# Side-chain changes at a nanobody interface with a lipocalin-like protein

The starting design was a 117-residue nanobody (VHH) whose three complementarity-determining regions (CDRs) lay against the strands and a neighbouring acidic patch of a lipocalin-like domain-containing protein from Bacteroidota. Every binding outcome here was computed from predicted structures, and neither was measured.

Target sequence: MTSLSASGATTTVTSGTWKITLYDDSGNNETSDYTSYSFKFEDDGTLKATSGGTTHLGTWSISDDDDSPEDIDLNIFFAAPEKLEELTDDWDILEYTSSQIRLRDVSGGSGETDLLTFELI

Starting nanobody: QVQLAESGGGLVQPGGSLRLSCSASGGDITFNIMGWYRQAPGKQRELVASIFNSPAGVTNYADSVKGRFTISRDNVEKRVYLEMNNLKPEDTAVYYCNARKLKTKYWGQGTQVTVSS

Predicted structure:
Amino acid sequence: MTSLSASGATTTVTSGTWKITLYDDSGNNETSDYTSYSFKFEDDGTLKATSGGTTHLGTWSISDDDDSPEDIDLNIFFAAPEKLEELTDDWDILEYTSSQIRLRDVSGGSGETDLLTFELI
Amino acid sequence: QVQLAESGGGLVQPGGSLRLSCSASGGDITFNIMGWYRQAPGKQRELVASIFNSPAGVTNYADSVKGRFTISRDNVEKRVYLEMNNLKPEDTAVYYCNARKLKTKYWGQGTQVTVSS
């Protein structure tokens, strides 16, 4: 198991095209809403979500905590459509491998937990 | 406290041009995206144009305005601009500046654009 780092996460997410294999919204599994999407994290911070012949643009970045460098976030932002907008968050990276990225978000106000997993296509 | 202020709206004849400006003040915040929405009477508010805060500066436009409207951004001054050319009566709406930081959305009060003879 490799320690998490911002550079390692960046290399991982930019390595190919990804699909969502888990999206759990506070206990509600909504993975099926994303089965048609592929995701490409471009080197320039552009995030592309493609479904059919349509590509939607968003942004991504990787950030770390100065006090805890292994606390790495994958920040995802989409403005539209609604189902992609729902993915907008500063996701805690739990684990990444060459083919899988596991993410979690805990709502500060409610304490609810969301889970998001990408797998390499 | 973040505040967005629009300017540049007004009355213009078909085929004319307007330039909208939006400035952000209050707080030290970096937005993911800034842009413009519009709402015509009896219609849902719709995206007109947006520009991402990324090295590529990616822009999005509604199909109805492509080729006529241009969005640009001044990151130093936290401003966004909308150049509107070849205006048509169907562009008549209240135009809202919008900015987002993750799931937090910020809205201006809106500026009226009226395109009429």

Residues were numbered sequentially along each chain, without an antibody scheme. In CDR1, Asn32 and Ile33 rested on target Phe77. In CDR2, Phe52 covered target Leu57, Gly58, Thr59 and Phe77, while Val58 also met that leucine. In CDR3, Arg100 lay against target Phe77 and, like Lys105, formed a salt bridge with target Glu85. Binder Leu102 contacted target Asp90, and binder Lys103 lay along target Thr88 and paired with Asp89.

## The acidic patch and the strand surface

With Arg100Phe and Lys105Arg, the modelled complex seemed more loosely bound than the starting design, which remained the incumbent, or best design so far. The mutant could not be placed confidently. Both original residues had paired with target Glu85; phenylalanine cannot do so, and arginine presents its charge differently from lysine, but their effects were not separated.

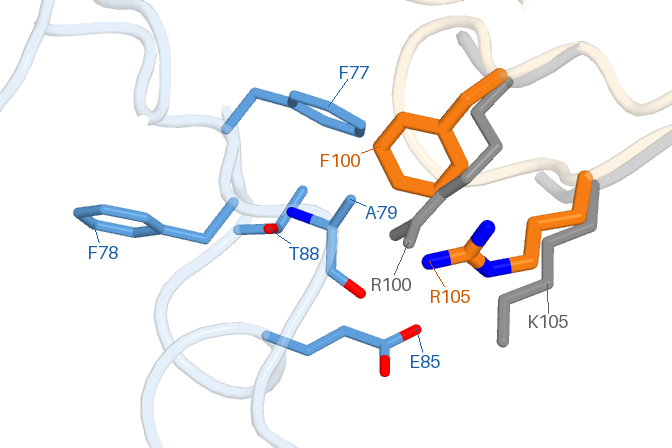
Arg100Phe and Lys105Arg laid onto the earlier pose, with old side chains in gray, new ones in orange and target residues, including Phe77 and Glu85, in blue. Dashes in these pictures mark polar contacts in a single prediction; a bond that most other predictions lack is treated as absent in the text.

With Ile33Met and Ser54Ile in place, the binder was predicted to outperform the incumbent, and both changes were carried forward. Met33 kept the contact with target Phe77 and also reached Ala79, plausibly because its side chain is longer and unbranched. Ser54 had grazed target Thr59, and Ile54 only grazed Thr59 and Asp44. Binder Pro55 settled against target Thr46, while binder Val58 left target Leu57. Neither change could be credited alone.

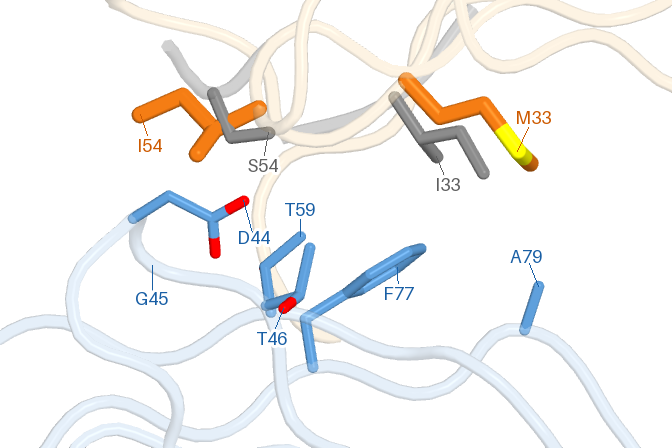
Ile33Met and Ser54Ile beside target Asp44, Thr46, Thr59, Phe77 and Ala79.

Carrying Lys103Thr, the binder was impaired in predicted binding, and the change was dropped. In the new incumbent, Lys103 lay against target Thr88 and Asp89 and hydrogen-bonded to the backbone of Glu86 and Thr88. The mutant had no reliable placement, but a short, neutral threonine probably could not replace the reach and charge of lysine on this acidic surface.

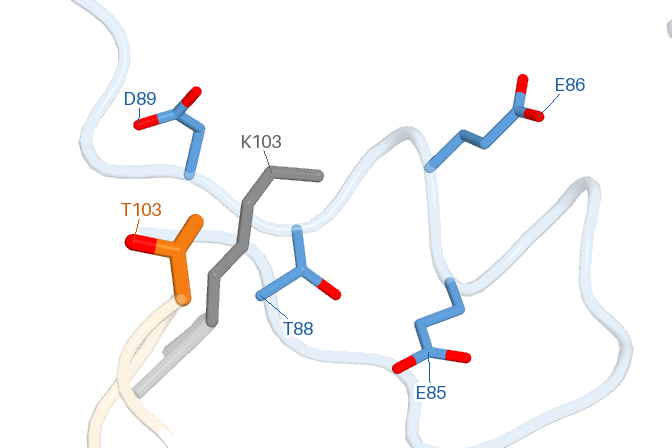
Lys103Thr beside target Glu85, Glu86, Thr88 and Asp89.

For Ile54Leu with Leu102Ala, the prediction was reduced binding, so the incumbent stood. Leu102 had been seated against target Thr88 and Asp90, which alanine scarcely reached. Leu54 brushed only target Thr59. Lost packing at position 102 was a plausible cause, although it was not isolated.

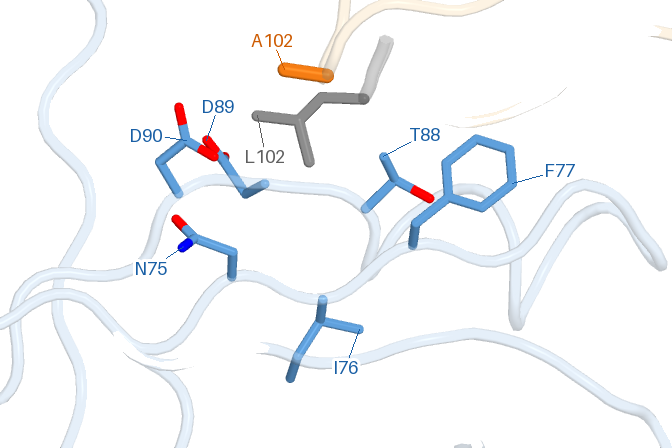
Leu102Ala beside target Thr88, Asp89 and Asp90.

Relative to the incumbent, Ile54Asp weakened the computed association with the target and was set aside. Ile54 had made only glancing contact with target Asp44 and Thr59, and no dependable arrangement emerged for the mutant. In this setting, the new carboxylate may have been repelled by target Asp44.

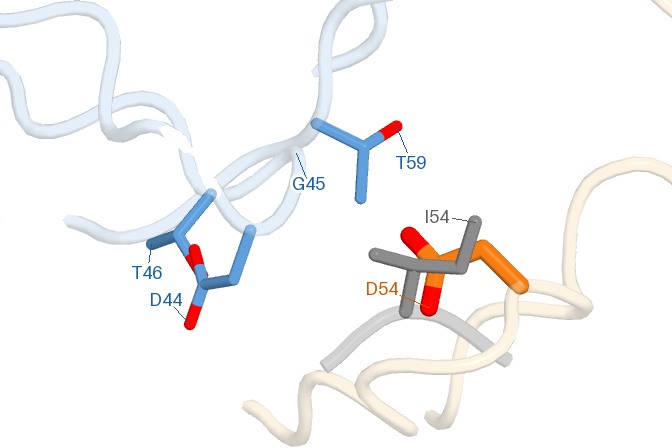
Ile54Asp near target Asp44, Thr46 and Thr59.

## Around target Leu57, Phe77 and Glu85

The mutant with Phe52Trp and Arg100Asp was predicted to be far looser than the incumbent and was discarded. Phe52 had rested on target Leu57, and Arg100 on target Phe77 and Glu85. The new contacts were uncertain, though the larger indole may have crowded the strand, and aspartate would have brought negative charge towards the target's glutamate.

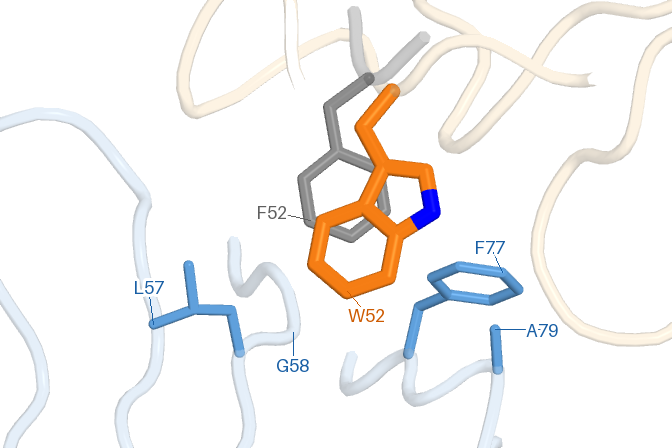
Phe52Trp beside target Leu57, Gly58, Phe77 and Ala79.

With Phe52Asp and Pro55Tyr, the modelled complex seemed much more loosely bound, and neither change was kept. The original residues had contacted target Leu57 and Thr46, respectively, whereas the mutant found no convincing position. Placing a charge against leucine is generally costly, and replacing proline could also have altered the shape of CDR2.

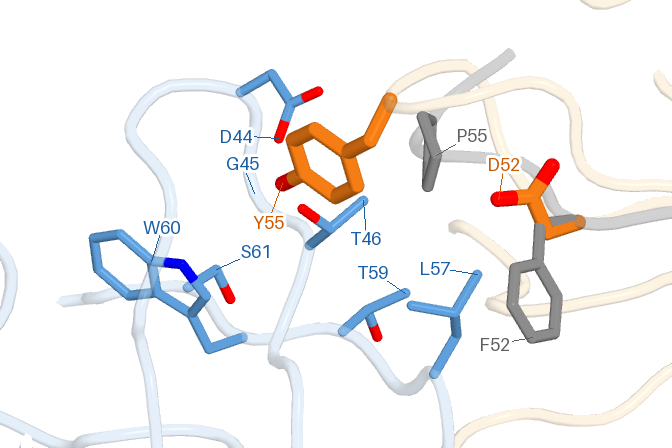
Phe52Asp and Pro55Tyr laid onto the earlier pose, near target Asp44, Thr46, Leu57 and Thr59.

With Arg100Val and Lys103Thr in place, the binder underperformed the incumbent in the prediction and was not retained. Its placement was unresolved. The changes removed the side chains that had paired with target Glu85 and bonded to the nearby backbone. Since Lys103Thr had been unfavourable alone, the result said little about valine.

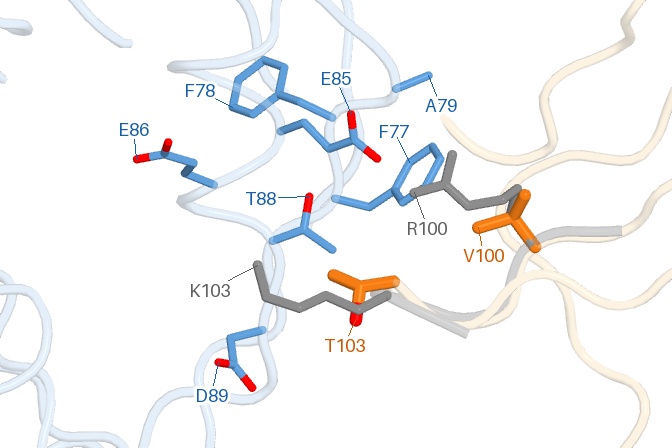
Arg100Val and Lys103Thr laid onto the earlier pose, near target Phe77, Glu85, Glu86 and Thr88.

Carrying Phe52Gly and Lys103Arg, the binder was greatly impaired in predicted binding, leaving the incumbent in place. No trustworthy geometry was obtained. Glycine left no side chain to cover target Leu57, and arginine, although still positive, may not have reproduced the lysine's hydrogen bonds to the target backbone.

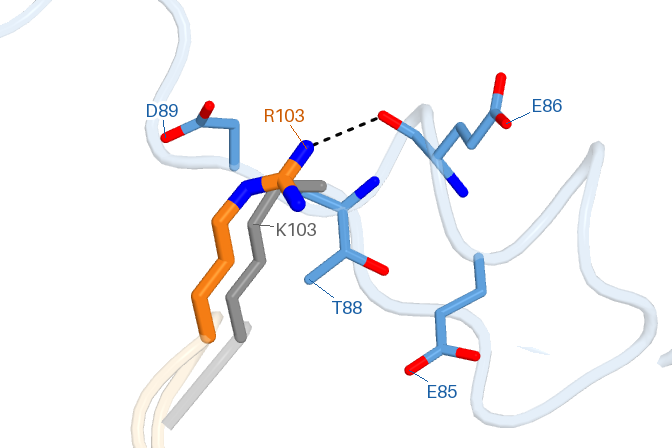
Lys103Arg beside target Glu85, Glu86, Thr88 and Asp89.

For Arg100Ile, the prediction was essentially unchanged binding, and arginine stayed. Isoleucine gave up the salt bridge to target Glu85 but still lay against Phe77, while binder Lys103 gained contact with target Glu86. The salt bridge therefore appeared dispensable here, perhaps because nonpolar packing and the added lysine contact compensated.

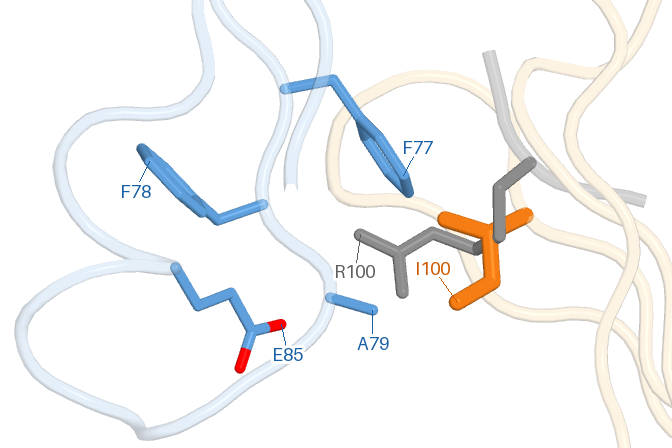
Arg100Ile beside target Phe77, Phe78, Ala79 and Glu85.

Relative to the incumbent, Asn32Val with Phe52Trp greatly weakened the computed association and was rejected. Asn32 had lain on target Phe77 and Phe52 on target Leu57, but their replacements could not be located with confidence. Both mutants containing Trp52 had now fared very poorly, suggesting excess bulk, although each carried a second change, here the loss of a polar amide.

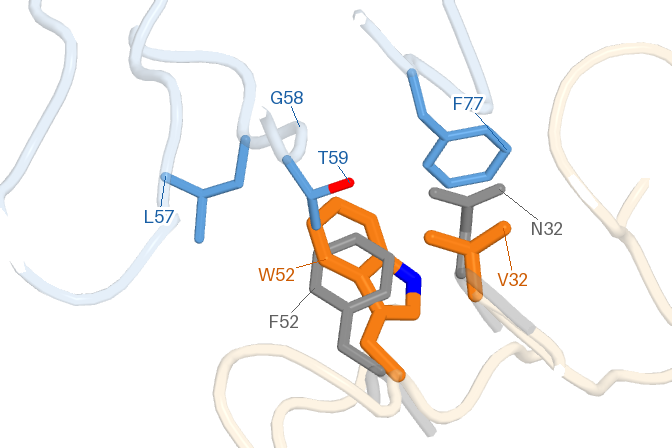
Asn32Val and Phe52Trp beside target Leu57, Gly58, Thr59 and Phe77.

The mutant with Leu102Ala and Lys105Arg was expected to bind far more loosely than the incumbent, which was kept. The changes affected the leucine on target Thr88 and Asp90 and the lysine paired with target Glu85, and left the binding geometry uncertain. Each had appeared in an earlier unfavourable pair, but neither was examined alone.

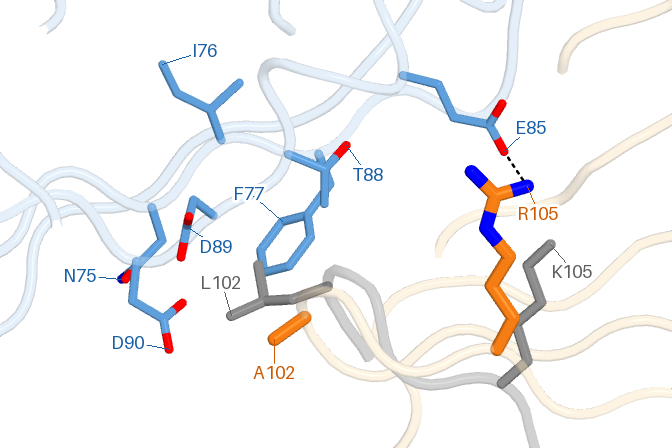
Leu102Ala and Lys105Arg beside target Glu85, Thr88, Asp89 and Asp90.

## CDR2 along target Thr46 and Leu57

With Ile54Phe, the modelled complex seemed about as tightly bound as before, and isoleucine remained. Where Ile54 had skimmed target Asp44 and Thr59, the ring skimmed only Thr59. Extra hydrophobic bulk apparently found little to cover at this edge.

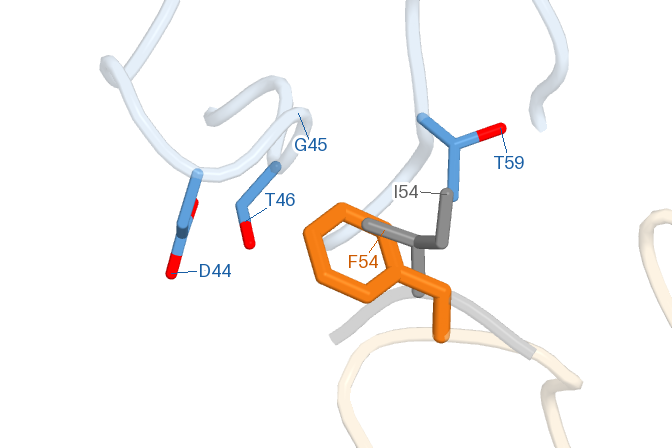
Ile54Phe near target Asp44, Thr46 and Thr59.

With Phe52Leu and Ile54Asp in place, the binder was predicted to outperform the incumbent and replaced it. Whereas the incumbent's Phe52 had packed only against target Leu57, Leu52 covered Leu57, Gly58, Thr59 and Phe77. Asp54 lightly touched target Thr46 instead of Asp44 and Thr59. Binder Val58 regained target Leu57, although binder Pro55 left target Thr46 and binder Lys105 lost its salt bridge to target Glu85. Because Ile54Asp alone had been unfavourable on the same incumbent, leucine made the difference, possibly by seating CDR2 in a way that accommodated the aspartate.

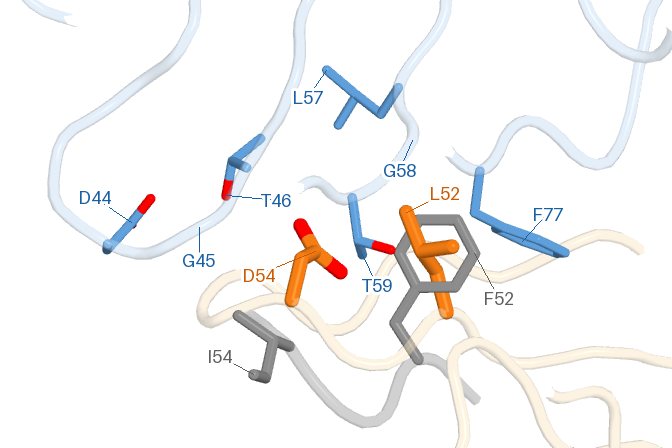
Phe52Leu and Ile54Asp beside target Thr46, Leu57, Gly58, Thr59 and Phe77.

Carrying Pro55Tyr and Val58Ile, the binder was impaired in predicted binding, and both changes were dropped. Pro55 had come to rest on target Asp44, which tyrosine hardly reached, while Ile58 preserved the contact with target Leu57. Binder Asp54 gained a hydrogen bond to target Thr46, but binder Asn32 lost one to target Thr59. The losses may have outweighed the gain, though neither change could be singled out.

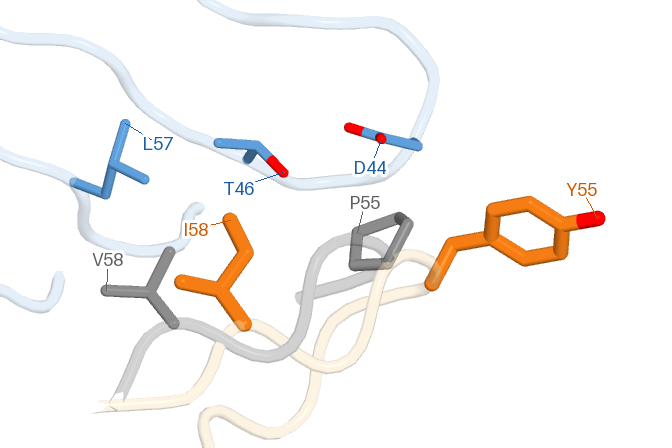
Pro55Tyr and Val58Ile beside target Asp44, Thr46 and Leu57.

For Val58His, the prediction was greatly enhanced binding, and the mutant became the incumbent. Histidine lay against target Leu57 as valine had, and binder Asp54 gained a hydrogen bond to target Thr46. The flat imidazole may have suited the leucine surface and helped position the loop. However, the same hydrogen bond had appeared in the preceding, unfavourable mutant, so the contacts did not fully explain a gain this large.

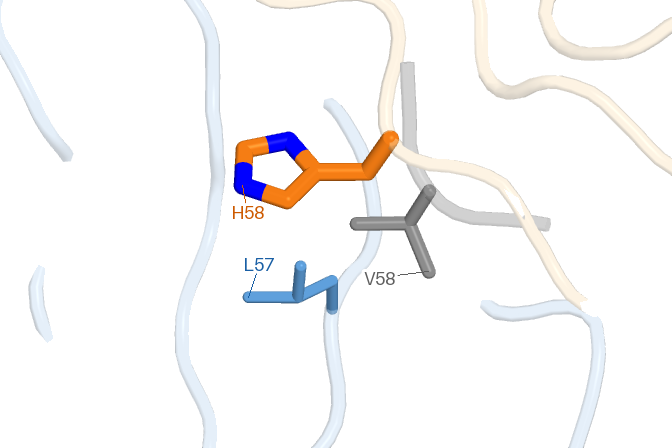
Val58His beside target Leu57.

## The interface as a whole

The Val58His mutant was the best design overall, differing from the start by Ile33Met, Phe52Leu, Ser54Asp and Val58His. Its predicted binding was far better than that of the starting design, and its interface was modelled with moderate confidence.

Final nanobody: QVQLAESGGGLVQPGGSLRLSCSASGGDITFNMMGWYRQAPGKQRELVASILNDPAGHTNYADSVKGRFTISRDNVEKRVYLEMNNLKPEDTAVYYCNARKLKTKYWGQGTQVTVSS

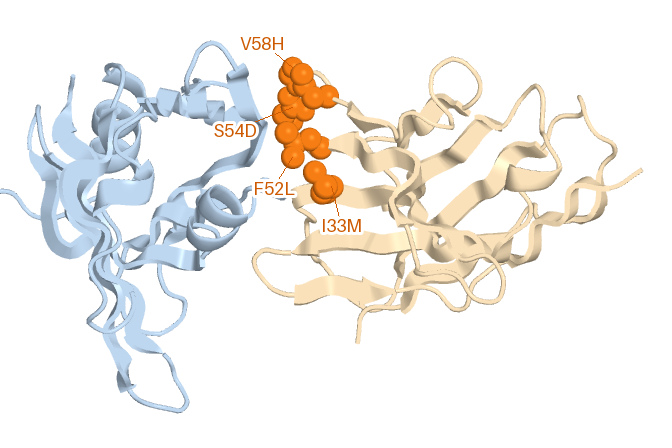
The whole final complex, with the target in pale blue, the binder in pale orange and side chains that differ from the start as orange spheres.

The predictions favoured a binder that covered target Leu57 and Phe77 closely. In CDR2, this meant leucine at position 52 and histidine at 58, with Pro55 against target Asp44. Aspartate at 54 bonded to target Thr46 but featured in improved designs only alongside Leu52. In CDR1, Asn32 and Met33 shared target Phe77, the former also bonding to target Thr59 and the latter reaching target Ala79.

At the acidic patch, the predictions favoured retaining binder Lys103 for its hydrogen bonding to the target backbone and, less certainly, Leu102 for its packing. Salt bridges to target Glu85 appeared less important: position 100 accepted either arginine or isoleucine against target Phe77, and the Lys105 bridge disappeared in an improved design.

The clearest changes to avoid were threonine at binder position 103 and aspartate at 54 while Phe52 remained. The predictions also disfavoured mutants with tryptophan, glycine or aspartate at 52, tyrosine at 55, aspartate at 100, alanine at 102 or arginine at 105, although that evidence came entirely from paired changes.